The target is nucleoid protein MC1.

Target sequence: MVREDGKRNFALRDSDGSESSVFSGSTPRQAALKAARRIDDVGESEAAATRYEIQLREKGTDKLHIYEAWAWQSDSPDDKPDWMPGEITEANVAKQGIEHLDEP

Starting nanobody sequence: EVQLVESGGGLVQPGGSLRLSCAASGFNDDDESYIGWVRRAPGKGEELVAYIEEFSGRTWYADSVKGRFTISADISKNTAYLQMNSLRVEDTAVYYCARATRPAGSGEGSLYWGQGTLVTVSS

Here is the predicted structure of the unmutated complex.
């Protein structure tokens, strides 16, 4: 369902069908990026990061958006404010497809 | 328009506690936010006190406050908090909330500051 701000809500779906967290996004990819930033297993670089599958159900629909997700530590931008640390957490995702939950 | 509003400052005795809040509005919540509490004591420069990456929850603390201060963020309320325990006279300062936002992969970001809230620790 589309929110008043034009964004959609997506529920993070576990393998047992339970849903735990809701992420908003202008696109499913933006919601997936938010979910990816919460990955505890953070790589020392993008190349070293472990990829995980995440499943996001678009709330109000039967659509399940499937992504690979990974997160890593990177250097902060050179123009960072002095109060910002030298490293930040980055994340990326790769679309794997869309499934519909009512289909076997 | 993006706005940051701090609250929770005041006068407290040494050993006391305060909780600062930083309420944000107008942010694009698709972007990662990096939130810092920065303080300025009379006659001194700015000191980063505590820092949190909003979505990941990773934190950092200055050695001077480690173990006494806790930063947190409530994404659903767009609010960050600084719990200050075991306050000392040297914690007396104006405390500013700062928020940086960066679109994924961008080298450019936006920096926002609140107006500050005064914390006075005195007998």

All structures and binding effects described here were predicted by computation, and none was measured.

Round 1 made two substitutions in the nanobody, E32I in CDR1 and G107K in CDR3. The result was a poorer predicted binder than the starting design, which served as the reference, meaning the best design so far. Binder Glu32 had lain against target Arg37 and formed a salt bridge with it, while Gly107 had only grazed target Asp79. The variant could not be placed reliably on the target, so its new contacts were unknown. Neither substitution was kept.

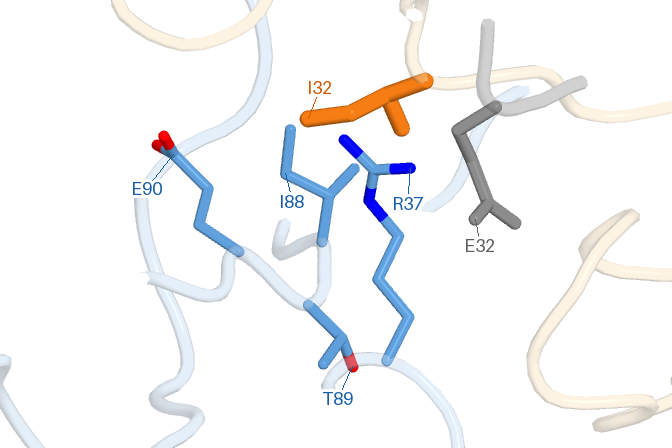
E32I near target Arg37, Ile88, Thr89 and Glu90, with the old side chain in gray, the new one in orange and target residues in blue. These views use one predicted model apiece and draw its polar contacts as dashes; the description keeps to bonds found in a majority of the models.

Round 2 tried E32I alone, and this too was expected to be a weaker binder than the reference. Isoleucine cannot form glutamate's salt bridge with target Arg37, and its branched shape may have fitted badly, but the modelled complex was again too uncertain to show a cause. The substitution was unfavorable even without G107K, and the reference stayed as it was.

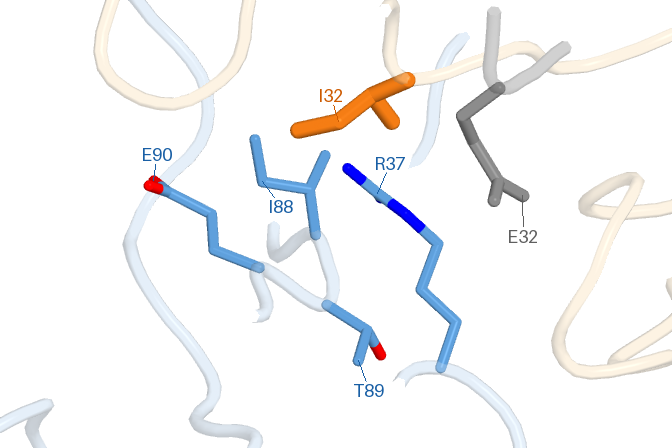
E32I shown with target Arg37, Ile88, Thr89 and Glu90.

In round 3, D30S in CDR1 gave a poorer predicted binder. Binder Asp30 had made salt bridges with target Lys7 and Lys34, hydrogen-bonded to the side chain and backbone of target Ser26, and rested on target Gln30. Serine is shorter and uncharged, so it plausibly could not sustain that network, although there was no trustworthy pose to confirm this. Asp30 was retained.

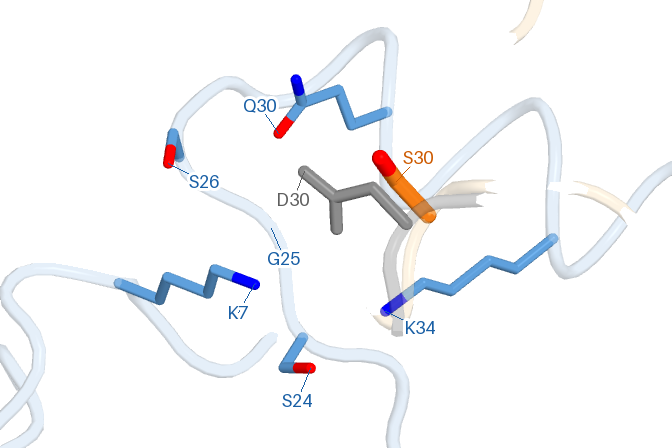
D30S among target Lys7, Ser26, Gln30 and Lys34.

Round 4 introduced G109F in CDR3 and produced a far better predicted binder. Glycine had made no lasting contact, whereas the phenylalanine lay against Pro77, Asp79, Lys80, Pro81 and Met84 in a target loop. Proline and methionine offer good nonpolar surfaces for an aromatic ring, and covering them probably explained the gain. Elsewhere, binder Arg102 traded its contact with target Pro77 for a salt bridge with target Glu90, and binder Leu111 lost touch with target Trp83. This variant became the reference.

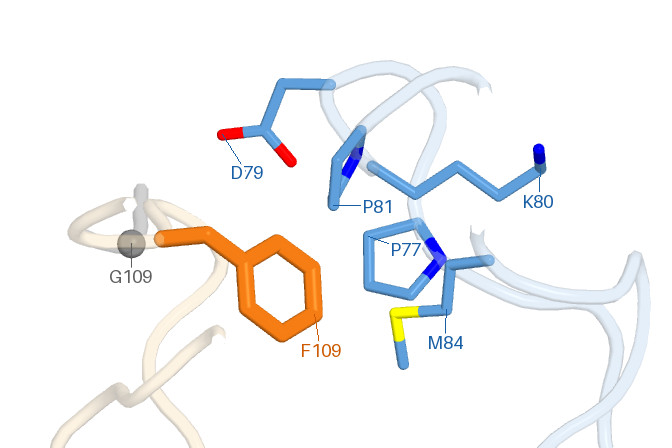
G109F beside target Pro77, Asp79, Lys80, Pro81 and Met84.

Round 5 combined F55E in CDR2 with A104E in CDR3, and the pair was expected to make a stronger binder. Phe55 had leaned on Lys34 and Arg37 of the target helix. Glu55 preserved that packing and added a salt bridge with target Arg38. Ala104 had scarcely reached the target, but Glu104 formed a salt bridge with its Arg29, hydrogen-bonded to its Gln30 and touched its Leu33.

Acidic side chains seemed to suit this basic stretch, even though binder Asp29 and Asp30 lost their salt bridges with target Lys34 in this model. Neither substitution was tested alone, so the credit belonged to the pair, and both entered the reference.

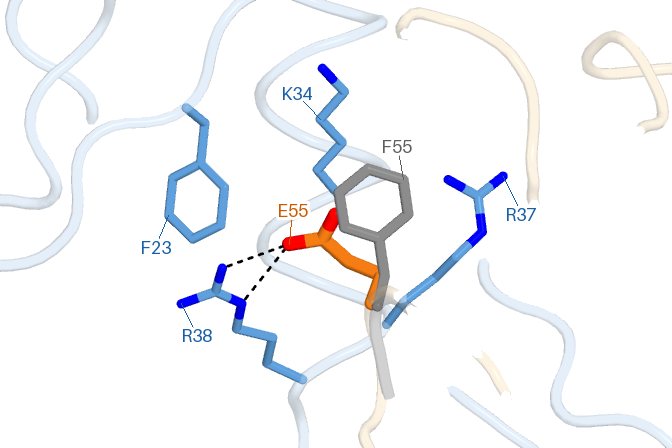
F55E with target Phe23, Lys34, Arg37 and Arg38.

With E32V in CDR1, round 6 yielded a better predicted binder. Valine gave up the salt bridge with target Arg37 but still packed against that residue. Binder Glu104 now paired with Arg37 in place of target Arg29, and binder Glu55 gained a backbone hydrogen bond with target Arg38.

The contrast with E32I in round 2 was instructive. The smaller valine may have fitted better, or Glu104, absent then, may have made the charge at position 32 dispensable. Because both side chain and background differed, these explanations could not be separated. Val32 was carried forward.

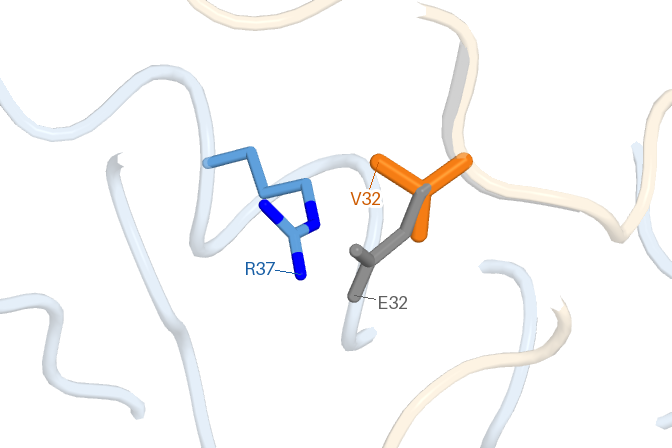
E32V next to target Arg37.

Round 7 paired D29W in CDR1 with E104I in CDR3, giving a far poorer predicted binder. In the reference, Asp29 formed salt bridges with target Arg3, Lys7 and Lys34 and a hydrogen bond with target Ser24. Tryptophan offered only packing on Lys7 and the existing backbone hydrogen bond with Lys34. Ile104 still touched target Leu33 but could not pair with target Arg37. Stripping negative charge from a positive surface was the likely cost, though each substitution's share was unknown. Both were discarded.

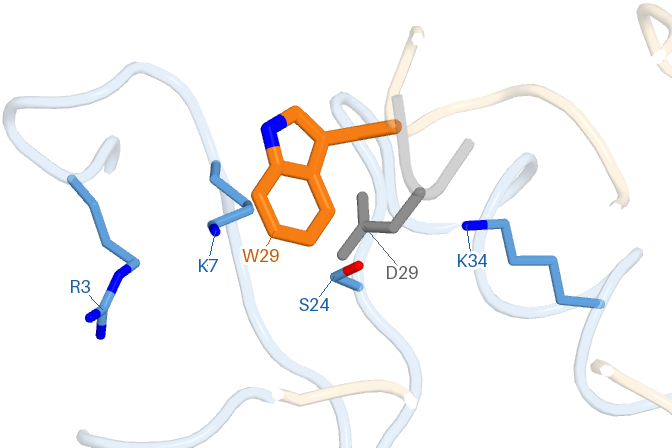
D29W among target Arg3, Lys7, Ser24 and Lys34.

Y34I in CDR1, the substitution of round 8, was expected to give a weaker binder. Binder Tyr34 had rested on target Met84 and Ile88, and isoleucine reached these as well as target Trp83 and Pro85. However, binder Phe109 lost contact with target Lys80 and Pro81, and binder Tyr51 with Trp83. The tyrosine may have helped position its aromatic neighbors, so touching more of the target need not mean a better fit. The reference kept Tyr34.

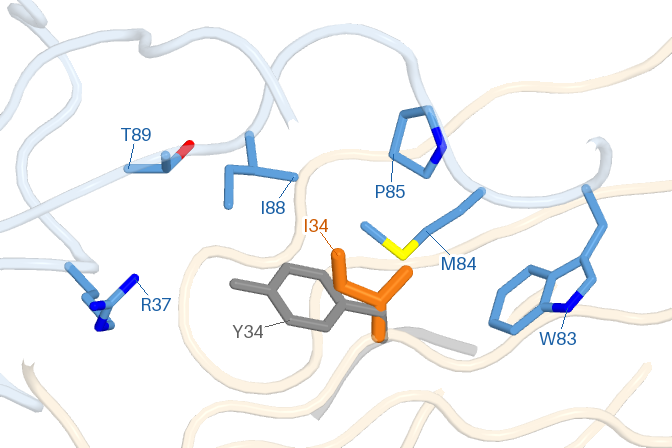
Y34I with target Trp83, Met84, Pro85 and Ile88.

Round 9 tested G107E in CDR3, which left predicted binding about the same. Glycine had brushed past target Pro77 and Asp79, and glutamate settled against Pro77 without finding a charged partner. That extra contact apparently added little, and the substitution was not adopted.

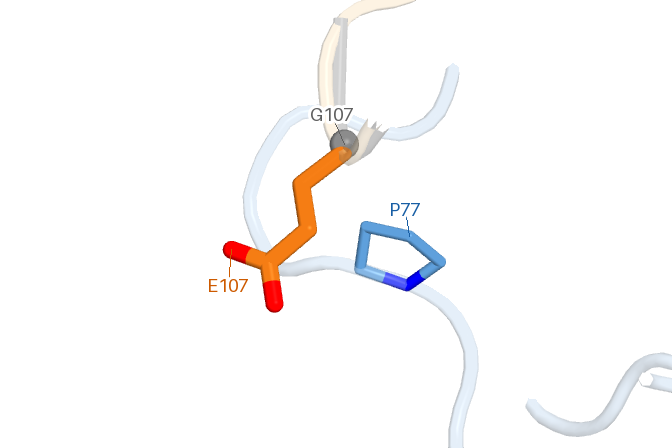
G107E beside target Pro77.

In round 10, Y51T in CDR2 and R102P in CDR3 together made a much poorer predicted binder. Tyr51 had spanned target Trp83, Met84 and Pro85, while threonine reached only Trp83, packing on it and hydrogen-bonding to its backbone. Pro102 touched target Ile88 but lacked arginine's salt bridge with target Glu90. Binder Glu104 also came away from target Leu33 and Arg37, perhaps because proline reshaped CDR3. Either substitution could have driven the decline, and neither was kept.

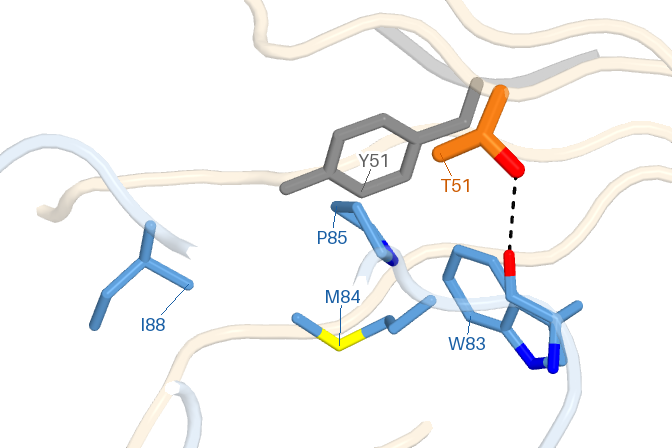
Y51T near target Trp83, Met84, Pro85 and Ile88.

Round 11 made the single CDR3 substitution R102N, and the variant was expected to be a far weaker binder. Arg102 had paired with target Glu90 while sitting close to the like charge of target Arg37. Asparagine removed that possible repulsion but held no consistent contact, and binder Glu104 switched from Arg37 back to target Arg29. With proline and asparagine both appearing in much poorer designs, the Glu90 salt bridge seemed worth the awkward neighbor. Arg102 stayed.

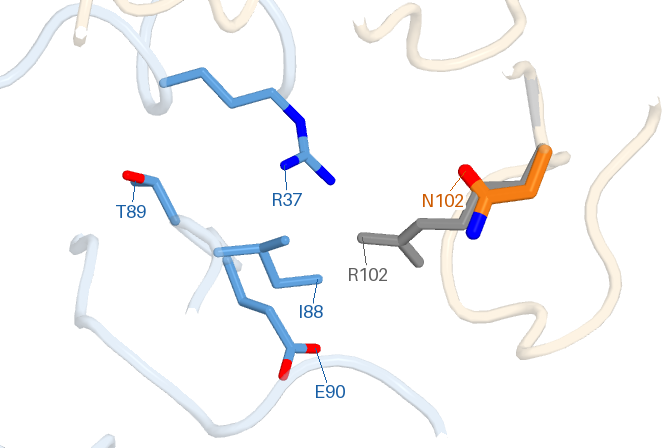
R102N with target Arg37, Ile88, Thr89 and Glu90.

Round 12 brought S56D in CDR2 and a far poorer predicted binder. Serine had only skimmed target Arg37 and Thr89, whereas aspartate formed a salt bridge with Arg37. Binder Glu53 also turned to Arg37 and lost its hydrogen bonds with the backbone and side chain of Thr89, while binder Glu104 ended up near the like-charged target Glu90. The added acid appeared to disrupt a polar network worth more than the new salt bridges, and it was dropped.

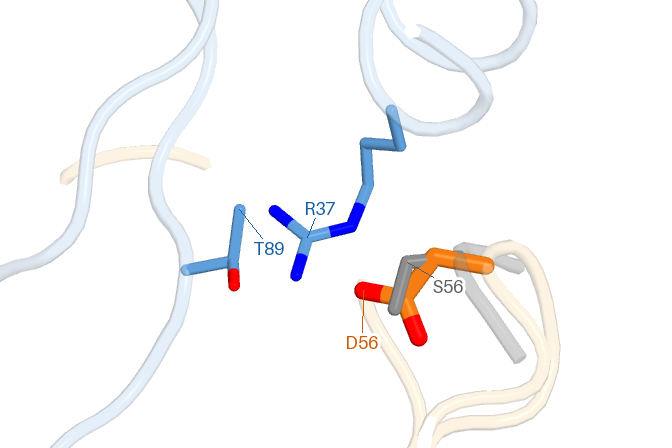
S56D alongside target Arg37 and Thr89.

For round 13, D29Q in CDR1 was joined by A98V in CDR3, and the variant was expected to bind about as well as the reference. Gln29 lost aspartate's salt bridges but kept the backbone hydrogen bond with target Lys34, touched target Gly25 and no longer put a negative charge near target Asp5. Val98 contacted target Trp83 as alanine had, although binder Trp113 lost that contact. Gains and losses may have cancelled, and the result cautioned against blaming round 7 on the charge at position 29 alone. The reference was unchanged.

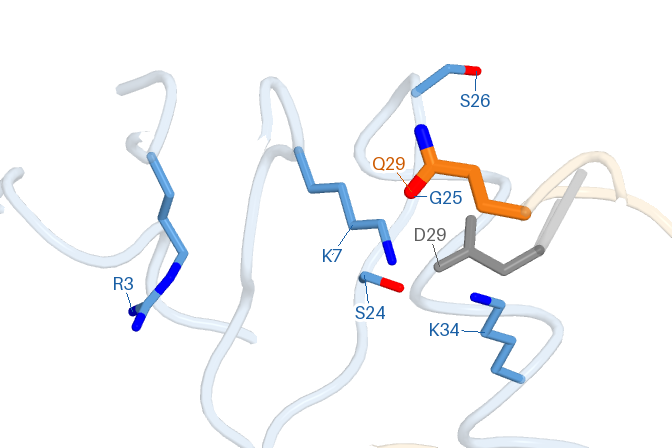
D29Q among target Arg3, Lys7, Ser24, Gly25 and Lys34.

Round 14 put D30Q in CDR1 together with Y51V in CDR2, a combination expected to be a much weaker binder. The new glutamine still lay against the target's own Gln30 but lacked the hydrogen bonds with target Ser26. Val51 touched target Trp83 and Pro85 but missed Met84. Nearby, binder Asn28 and Asp29 lost their links to target Lys7 and Arg3, respectively. Both a polar and a nonpolar patch seemed to have loosened, in unknown proportion, and both substitutions were set aside.

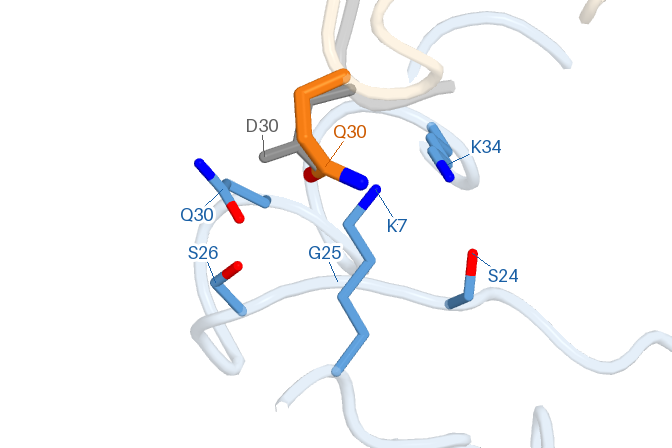
D30Q with target Lys7, Ser26, Gln30 and Lys34.

After N28R in CDR1, the variant of round 15 was an essentially equal predicted binder. Asn28 had hydrogen-bonded to target Lys7, while arginine found no regular partner, and binder Asp29 lost its salt bridge with the same lysine. These Lys7 contacts apparently counted for little. The reference retained Asn28.

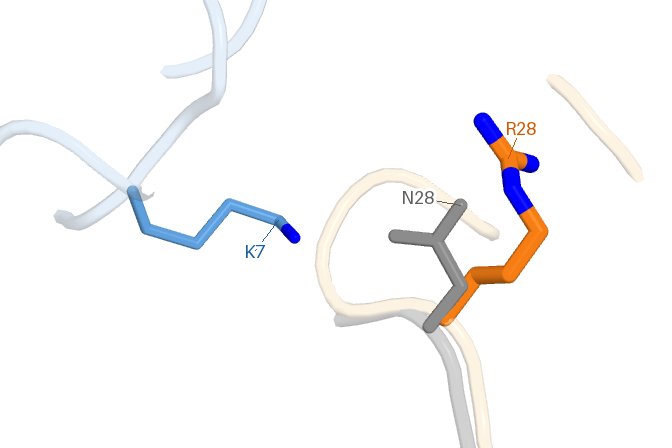
N28R beside target Lys7.

Round 16 tried D30T in CDR1, which gave a poorer predicted binder. Threonine maintained the packing against target Gln30 but not the hydrogen bonds with target Ser26. Read alongside the serine and glutamine variants, this suggested that the site favored aspartate's short, charged side chain over merely polar ones. The substitution was not kept.

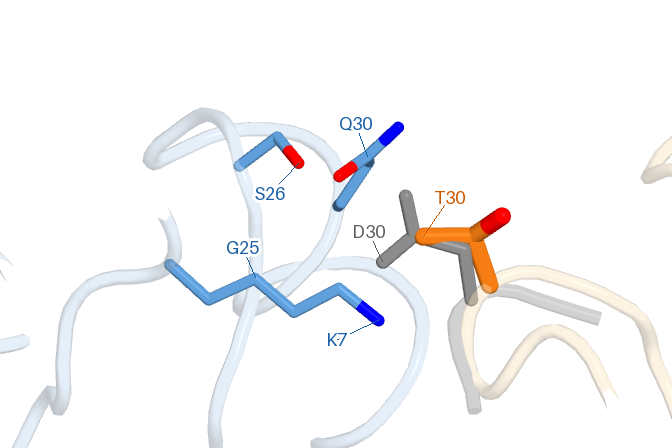
D30T near target Lys7, Gly25, Ser26 and Gln30.

The best design overall was the reference established in round 6, carrying E32V, F55E, A104E and G109F. It was a far better predicted binder than the starting nanobody, and its interface was modelled with confidence.

Final nanobody sequence: EVQLVESGGGLVQPGGSLRLSCAASGFNDDDVSYIGWVRRAPGKGEELVAYIEEESGRTWYADSVKGRFTISADISKNTAYLQMNSLRVEDTAVYYCARATRPEGSGEFSLYWGQGTLVTVSS

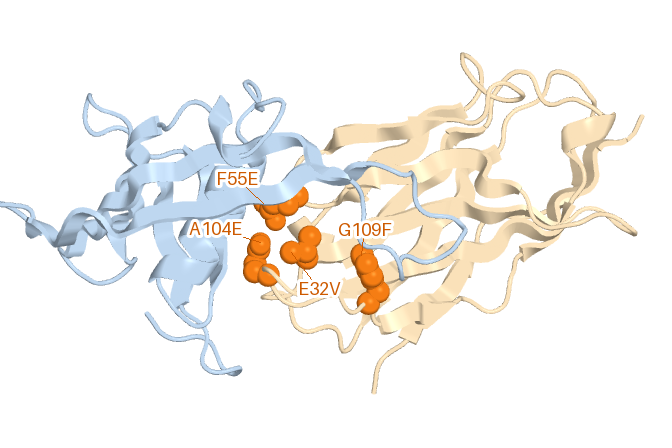
The whole final complex, with the target in pale blue, the binder in pale orange and the side chains that differ from the start as orange spheres.

For this target, the predictions favored aromatic cover over the loop from Pro77 to Pro85 and the neighboring Ile88. On the binder, that meant phenylalanine at 109, the clearest single gain, along with tyrosine at 34 and probably at 51, which was changed only in pairs. Binder Val38, Leu48, Ala98, Ala100 and Trp113 supplied a nonpolar setting for target Trp83.

On the polar side, the predictions favored carefully placed charges: binder Asp30 at target Ser26, the Glu55 and Glu104 pair along the target's basic helix, and binder Arg102 opposite target Glu90. A small, neutral serine at binder position 56 seemed to leave Glu53 free to hydrogen-bond with target Thr89, and valine suited position 32 in a design that already had Phe109 and the glutamate pair. Positions 28 and 107 tolerated the changes tried. The predictions argued against replacing binder Asp30 or Arg102, shrinking the interface tyrosines, making positions 29 and 104 hydrophobic together, or adding an acid at 56, even though it formed a new salt bridge.